# Reshaping a minibinder against a Longispora anti-sigma factor antagonist

We start with a helical minibinder of 71 residues, which lays its third helix across the target, an anti-sigma factor antagonist from Longispora.

Target: MAQWGIDETGLTIGFDDRDGCRVLTLTGVMDLAMLGAQERELIGLASGAPGRATVIDLSGVQFCDSTGLGVLVRAAKSLWELGGSLCLAAAQPWVQKIIVTSGMHLAIPLHPTPESARAAAIAAVARLDADETPTG

Starting binder: SSEVFRRLRRELGGSRTFRRNEAIIRRVVRRFAGRDPEELFERLALSIDVWIAAGEDDPAFFEGRLERNAA

This is the structural model for those sequences.
């Protein structure tokens, strides 16, 4: 727990790679303070996923506003440009409420668990790769 | 209705996202004018605010998504 306590912005980002999917675990607050270094870190880690399939686990996120959601959209767009995918997982009830109220879940799927999000992200990359094949 | 749209323009109209997509936003507000105006405003404002924060201003990205969120 020692390294997450840097707390300069109130958000900590960890990750774990499993079967070609990177699961990013976010803990803390997603607001205006994450713009800059933490946004760059998040997008850099998401873009480095070995199988281009990324899940953001929101179970540790206690607060998220439109700026925080905007960072998630930018991360998704960066991944889409690379032929990758992004799914969200395990949002706490009121964070889930703002994701749904904003309509963001219509573009970036939200799943109840990291496991279901991982399966969906992997399947999305497989579909993209199949579409790149010249004859199908 | 027109009050929801005027409120959205007042609060978000300074952004390129809003300006490029004003016709789509107006159409969605008009289509859902029978909804509770505070709820409609909340949903649309948050959606547009997220797109502003993301730097998204492409009408093709907006096409249909704002409308589905308002439904």
């Amino acid at each position: 727990m020692a390294q997450w306590g840097i707390d300069e912005t109130g958000l900590t980002i960890g990750f774990d790679d499993r079967d070609g999917c990177r699961v990013l675990t976010l803990t803390g607050v997603m607001d205006l303070a994450m713009l800059g270094a933490q946004e760059r870190e998040l997008i850099g880690l998401a873009s480095g996923a070995p199988g281009r399939a990324t899940v953001i686990d929101l179970s540790g996120v206690q607060f998220c506003d439109s700026t925080g959601l905007g960072v998630l959209v930018r991360a998704a767009k960066s991944l889409w440009e690379l032929g990758g995918s992004l799914c969200l997982a395990a949002a706490q009830p009121w964070v889930q409420k703002i994701i749904v109220t904003s309509g963001m879940h219509l573009a970036i799927p939200l799943h109840p668990t990291p496991e279901s999000a991982r399966a969906a992200a992997i399947a999305a990359v497989a579909r993209l790769d199949a579409d790149e094949t010249p004859t199908g | 209705s027109s009050e929801v749209f005027r409120r959205l323009r007042r609060e978000l109209g300074g952004s390129r996202t809003f300006r490029r997509n004003e016709a789509i936003i107006r159409r969605v507000v008009r289509r859902f004018a029978g909804r509770d105006p505070e709820e409609l405003f909340e949903r649309l404002a948050l959606s547009i605010d997220v797109w502003i924060a993301a730097g998204e201003d492409d009408p093709a990205f907006f096409e249909g998504r704002l409308e589905r969120n308002a439904a």

The binder's Leu46, Val50 and Ala54 cover a surface that includes the target's Ser66, Leu69, Gly70, Val73 and Ile98, while its Ser47 and Asn69 hydrogen-bond to the target backbone around Ser102. All structures and effects here come from computational prediction, and real binding may differ.

Each round changes the best binder so far, which we call the template.

## Round 1: E42P + R68W

Glu42 grazes target Thr101, and Arg68 brushes target Leu106. Changing both is predicted to impair binding. No reliable complex emerges, perhaps because proline disturbs the third helix.

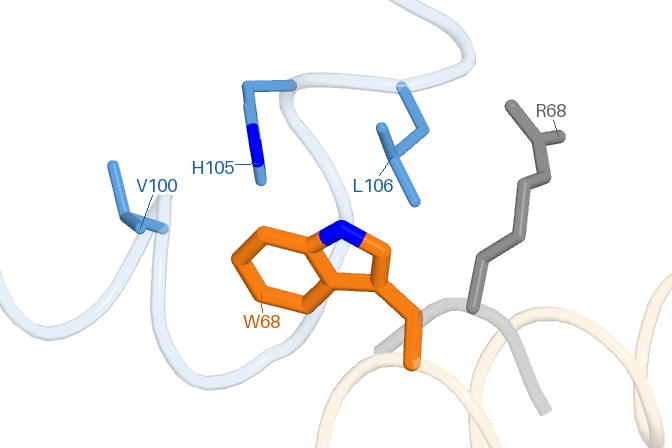
R68W near target Val100, His105 and Leu106, with the old side chain gray, the new one orange and the target blue. Dashes in these pictures mark polar contacts in a single prediction; the description keeps to bonds found in a majority of the models.

## Round 2: G55D + N69V

Gly55 lies just within reach of target Arg74, while Asn69 hydrogen-bonds to the target backbone from Thr101 to Gly103. Predicted affinity is essentially unchanged, so the template stays. Asp55 skims target Lys77, and Val69 loses the bonds, which may be dispensable here or offset by the aspartate.

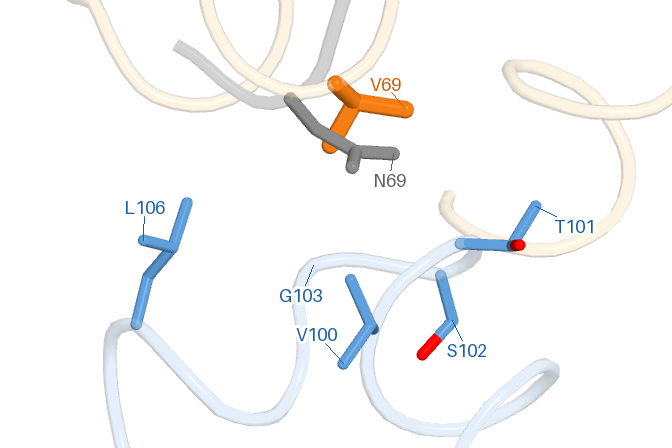
N69V beside target Thr101, Ser102 and Gly103.

## Round 3: S47E + E56D

Ser47 hydrogen-bonds to the backbone of target Ser102, and Glu56 forms a salt bridge with target Lys77. The variant is predicted to bind worse. Its placement is uncertain, but glutamate may be too long for serine's spot.

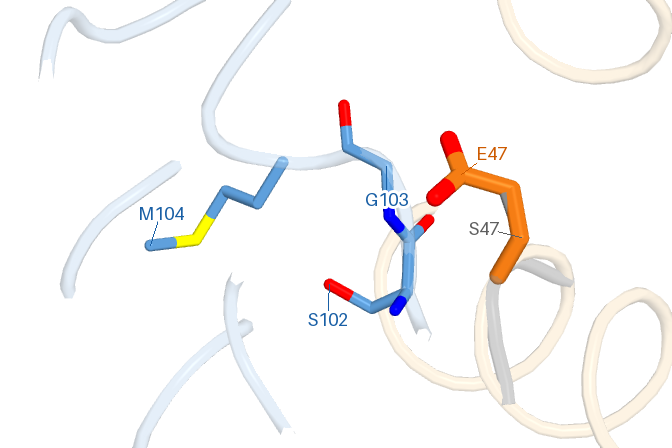
S47E overlaid on the template's pose, near target Ser102, Gly103 and Met104.

## Round 4: S1P + W51F

Ser1 has no lasting target contact, whereas Trp51 rests against target Val73. Predicted affinity decreases. With no dependable pose, we can only suspect that the smaller ring fills the space less well.

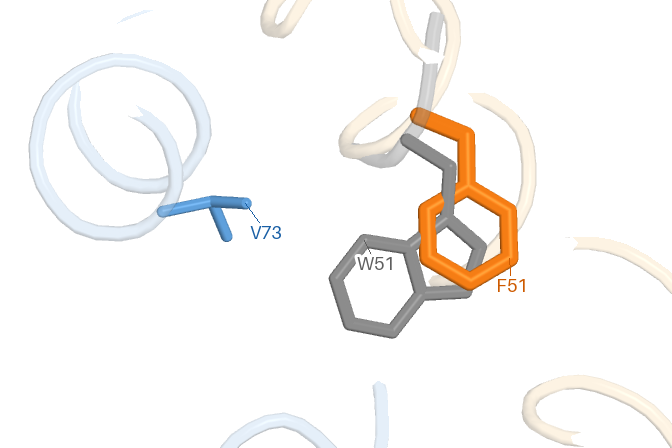
W51F next to target Val73.

## Round 5: E56V + R65W

Glu56 pairs with target Lys77, and Arg65 lightly contacts target Leu106 and Ala107. Predicted affinity increases sharply, and this becomes the template.

Trp65 lies against the target's Val73, Gly103 and Met104 and hydrogen-bonds to its Ser102 backbone. Val56 leans on target Lys77, whose salt bridge passes to binder Asp58. The binder's Phe61 reaches target Trp80, though its Asn69 loses the bond to Gly103. Tryptophan plausibly suits this patch by covering nonpolar surface while offering a ring NH, but we cannot divide the credit between the changes.

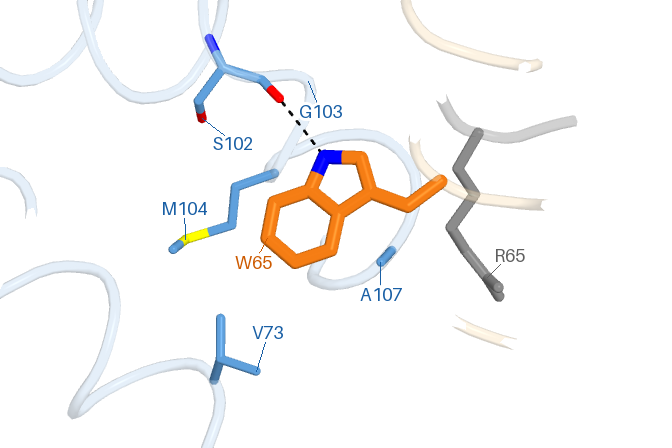
R65W among target Val73, Ser102, Gly103, Met104 and Ala107.

## Round 6: L46W + A53D

Leu46 nestles against target Ile98, Thr101 and Ser102, and Ala53 makes a backbone hydrogen bond with target Arg74. Now predicted affinity is far lower. The model finds no convincing arrangement; either larger side chain could crowd the helix off the target.

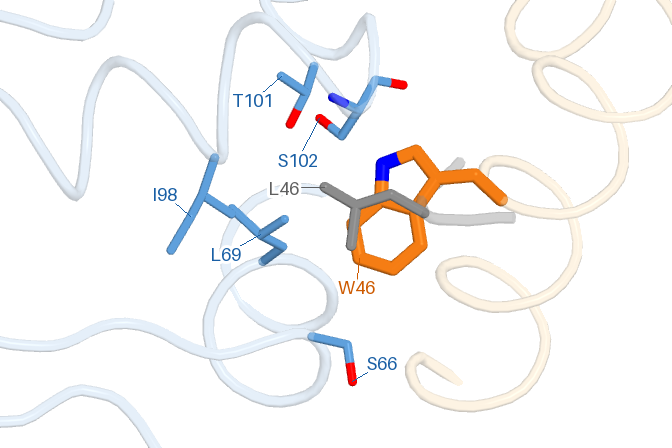
L46W near target Ile98, Thr101 and Ser102.

## Round 7: V56T + R68E

Val56 sits against target Lys77, with Arg68 at the fringe of target Leu106 and Ala107. This pair is predicted to impair binding. Thr56 keeps the lysine contact and Glu68 still grazes Leu106, but binder Asp58 no longer nestles against the lysine. Added polarity at 56 or the charge reversal at 68 could be responsible.

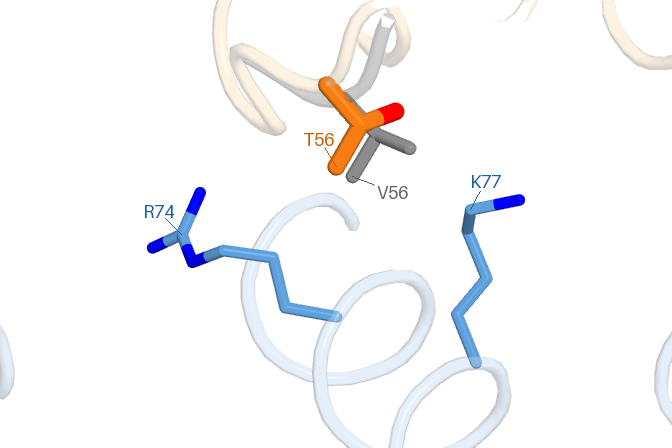
V56T beside target Arg74 and Lys77.

## Round 8: E42K + L46W

In this template Glu42 rests on target Thr101, and Leu46 on Ile98, Thr101 and Ser102. The design is predicted to bind much worse. Lys42 only skims Thr101, while Trp46 keeps leucine's partners and adds target Ser66. The contacts alone do not explain such a loss, though both variants carrying Trp46 suggest a poor fit.

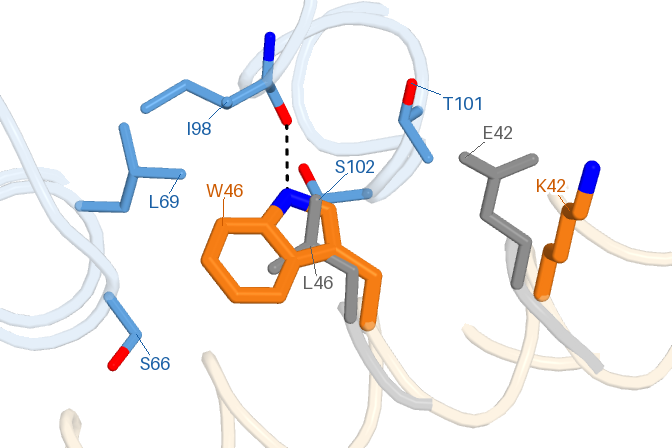
L46W + E42K with target Ser66, Ile98, Thr101 and Ser102.

## Round 9: R43Y + A54V

Arg43 brushes target Thr101 and Ser102. Ala54 fits against target Gly70 and Val73 and makes a backbone hydrogen bond with Arg74. Predicted affinity decreases steeply, with no trustworthy pose. Glycine lets a facing helix come very close, so valine's branch may have no room.

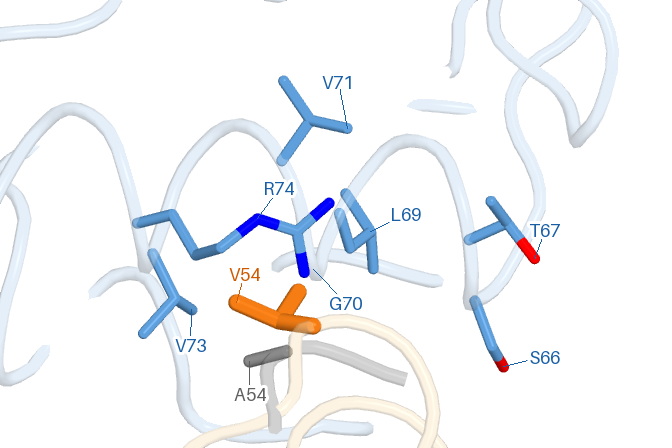
A54V overlaid on the template's pose, near target Gly70, Val73 and Arg74.

## Round 10: S47H + R68L

Ser47 holds the backbone of target Ser102, and Arg68 is peripheral, near target Leu106 and Ala107. Together the changes are predicted to impair binding severely. The complex is poorly defined, consistent with a ring being too bulky at 47.

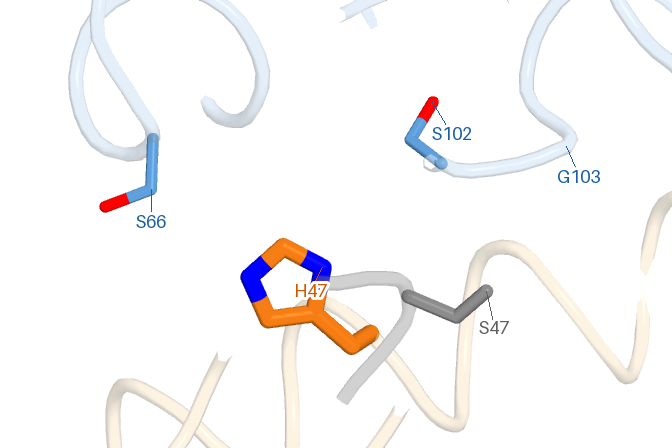
S47H near target Ser66, Ser102 and Gly103.

## Round 11: F32R + N69I

Phe32 makes no regular target contact, while Asn69 bonds to the backbone of target Thr101 and Ser102. Predicted affinity is lower. Arg32 stays off the interface, and Ile69 touches target Gly103 but has no polar group for those bonds. Binder Trp65 also loses its bond to Ser102, and new contacts from the binder's Arg43, Trp51 and Val56 apparently fail to compensate.

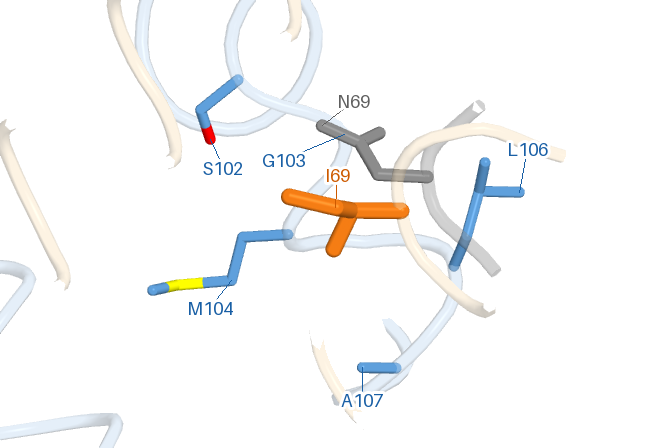
N69I near target Ser102 and Gly103, with the old binder overlaid on the new pose.

## Round 12: V50M + A54G

Val50 covers target Ser66 and Leu69, and Ala54 meets target Gly70 and Val73. This variant is predicted to bind far worse. Met50 trades Ser66 for Val73, and Gly54 retains only the backbone bond with Arg74. Binder Asp58 also lets go of target Lys77. Removing a methyl group while lengthening its neighbor probably spoils a close fit.

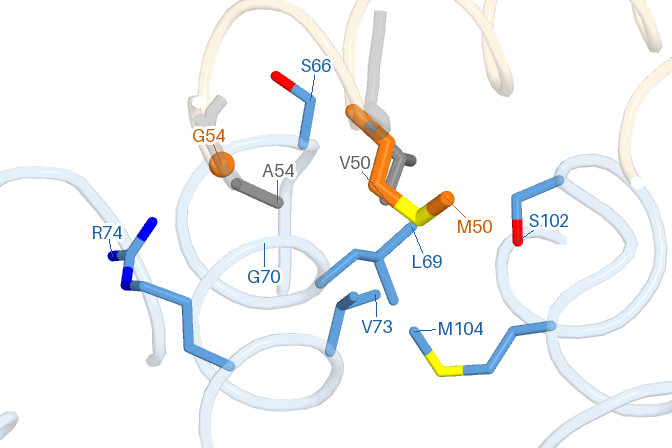
V50M + A54G facing target Ser66, Leu69, Gly70 and Val73.

## Round 13: A54I + F61V

Ala54 faces target Gly70 and Val73, while Phe61 spans target Trp80 and Ala107. We get a large decrease in predicted affinity and no credible placement. Isoleucine may overfill one site while valine underfills the other.

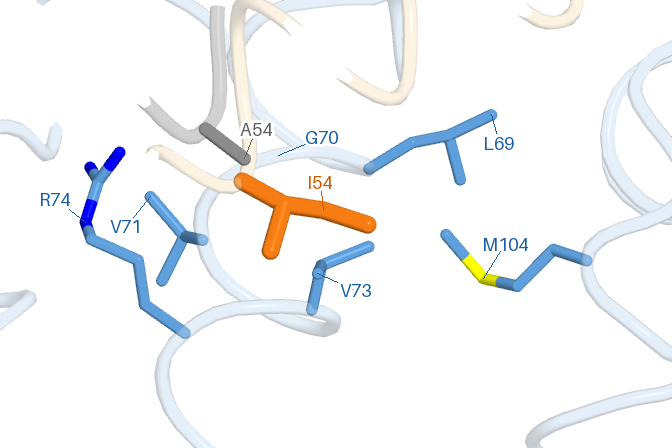
A54I overlaid on the template's pose, near target Gly70, Val73 and Arg74.

## Round 14: R43H + S47N

Arg43 skims target Thr101 and Ser102, and Ser47 bonds to the latter's backbone. Predicted affinity is much lower, and the pose is unresolved. Asparagine can donate hydrogen bonds too, so size or geometry may matter at 47.

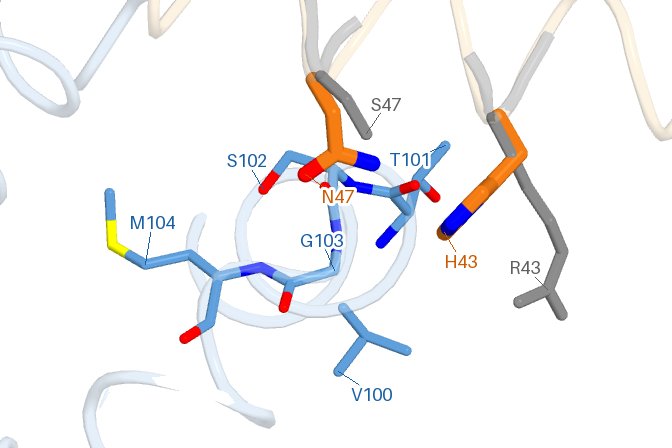
S47N + R43H overlaid on the template's pose, near target Thr101, Ser102 and Gly103.

## Round 15: A54V + N69K

Ala54 tucks against target Gly70 and Val73, and Asn69 bonds to target Thr101 and Ser102. The combination is predicted to impair binding greatly. It yields no reliable pose, reinforcing the suspicion about valine at 54, although lysine may contribute.

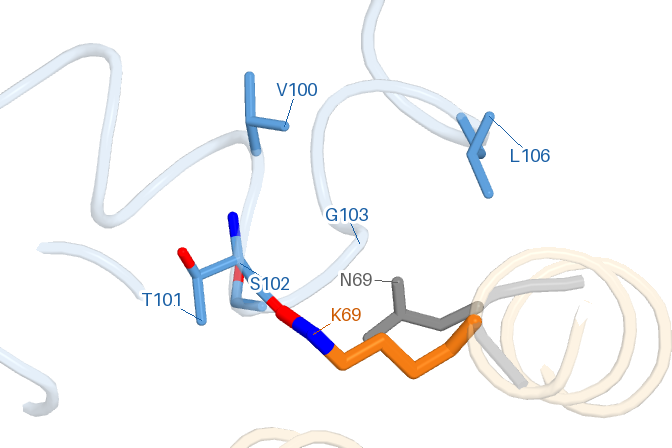
N69K near target Thr101, Ser102 and Gly103.

## Round 16: V50I + N69Q

Val50 contacts target Ser66 and Leu69, and Asn69 engages the target backbone at Thr101 and Ser102. Although each side chain grows by just one carbon, the design is predicted to bind much worse. Its docking is uncertain; the extra length may crowd one site or misplace the amide at the other.

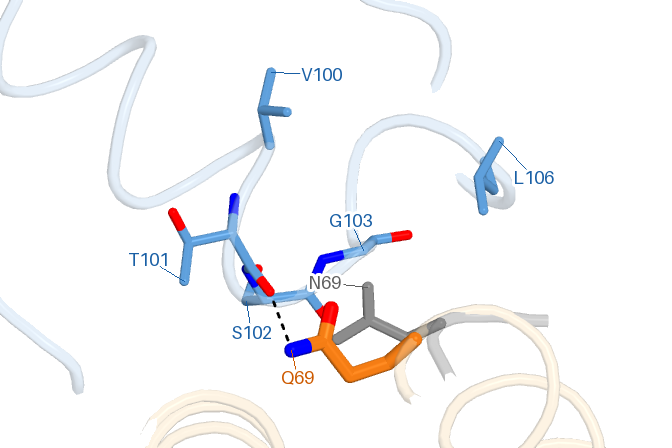
N69Q beside target Thr101, Ser102 and Gly103.

## Round 17: D58M + W65F

Asp58 pairs with target Lys77, while Trp65 covers target Val73, Gly103 and Met104 and bonds to Ser102. Predicted affinity decreases heavily. No pose is convincing, plausibly because methionine lacks the charge and phenylalanine the ring NH.

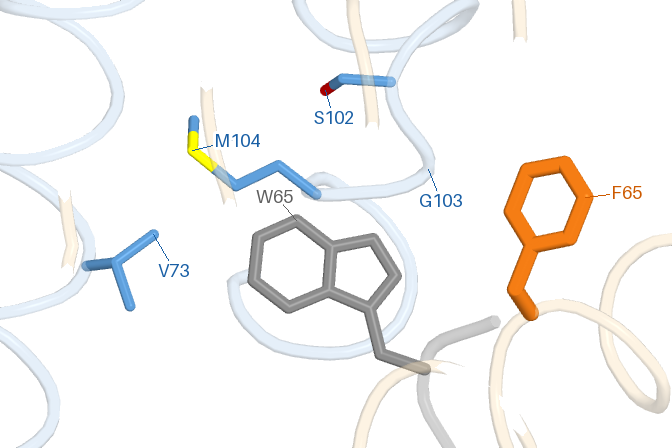
W65F among target Val73, Ser102, Gly103 and Met104.

## Round 18: A23R + D49E

Ala23 has no persistent target contact, and Asp49 touches and hydrogen-bonds to target Ser66. The pair is predicted to improve binding and becomes the template. Arg23 stays off the interface, and Glu49 merely brushes Ser66, so contacts do not explain the gain. Glutamate generally favors helices more than aspartate does, which may help.

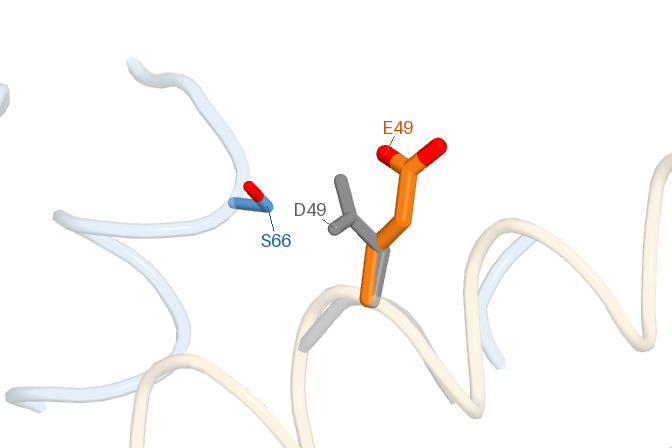
D49E beside target Ser66.

## Round 19: S47A + G55D

Ser47 bonds to the backbone of target Ser102, and Gly55 grazes target Arg74. Predicted affinity is far lower. Ala47 touches Ser102 without bonding, and Asp55 still only grazes Arg74. Since a variant with G55D was tolerated in round 2, the missing hydroxyl is the likelier cause.

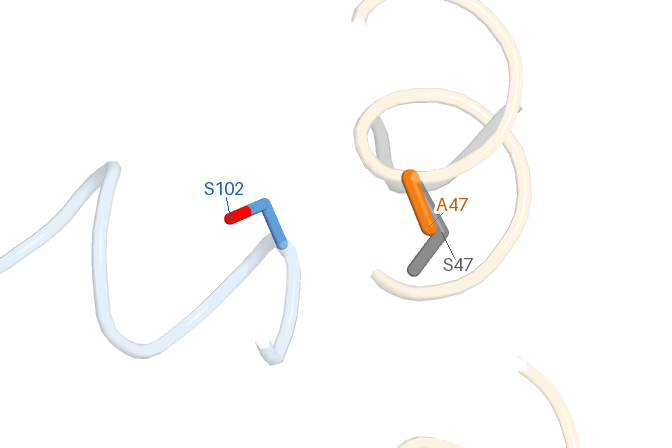
S47A next to target Ser102.

## What this target asks of a binder

The best design comes from round 18 and carries A23R + D49E + E56V + R65W. It is predicted to bind far better than the start, with a confidently modelled interface.

Final binder: SSEVFRRLRRELGGSRTFRRNERIIRRVVRRFAGRDPEELFERLALSIEVWIAAGVDDPAFFEGWLERNAA

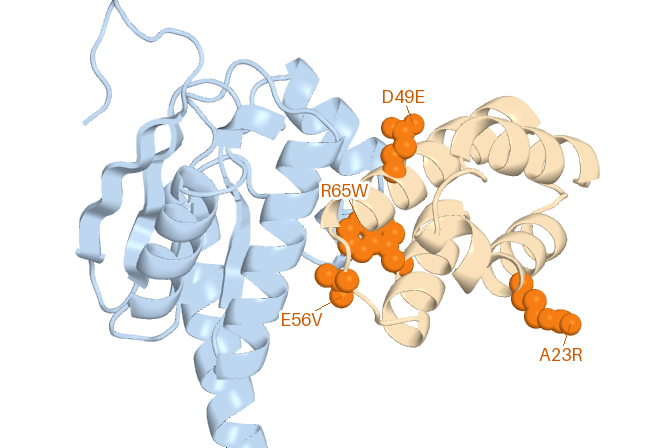
The final complex, with the target pale blue, the binder pale orange and the changed side chains as orange spheres.

Because changes come in pairs, preferences at single positions are inferences. Along the binder's third helix, the predictions favor a snug fit: leucine at 46 against target Ile98, valine at 50 against target Leu69, and alanines at 53 and 54 near target Gly70 and Arg74. At 47 they favor serine, small and able to bond to the target's Ser102 backbone.

On the fourth helix, they favor tryptophan at 65 over target Val73 and Met104, phenylalanine at 61 against target Trp80, and, alongside Trp65, asparagine at 69 for backbone hydrogen bonds. In the loop, valine at 56 and aspartate at 58 give target Lys77 both a nonpolar neighbor and an opposite charge.

The predictions argue against enlarging 46, 47, 50 or 54, stripping 47 or 54 down further, and shrinking the aromatic side chains at 61 and 65.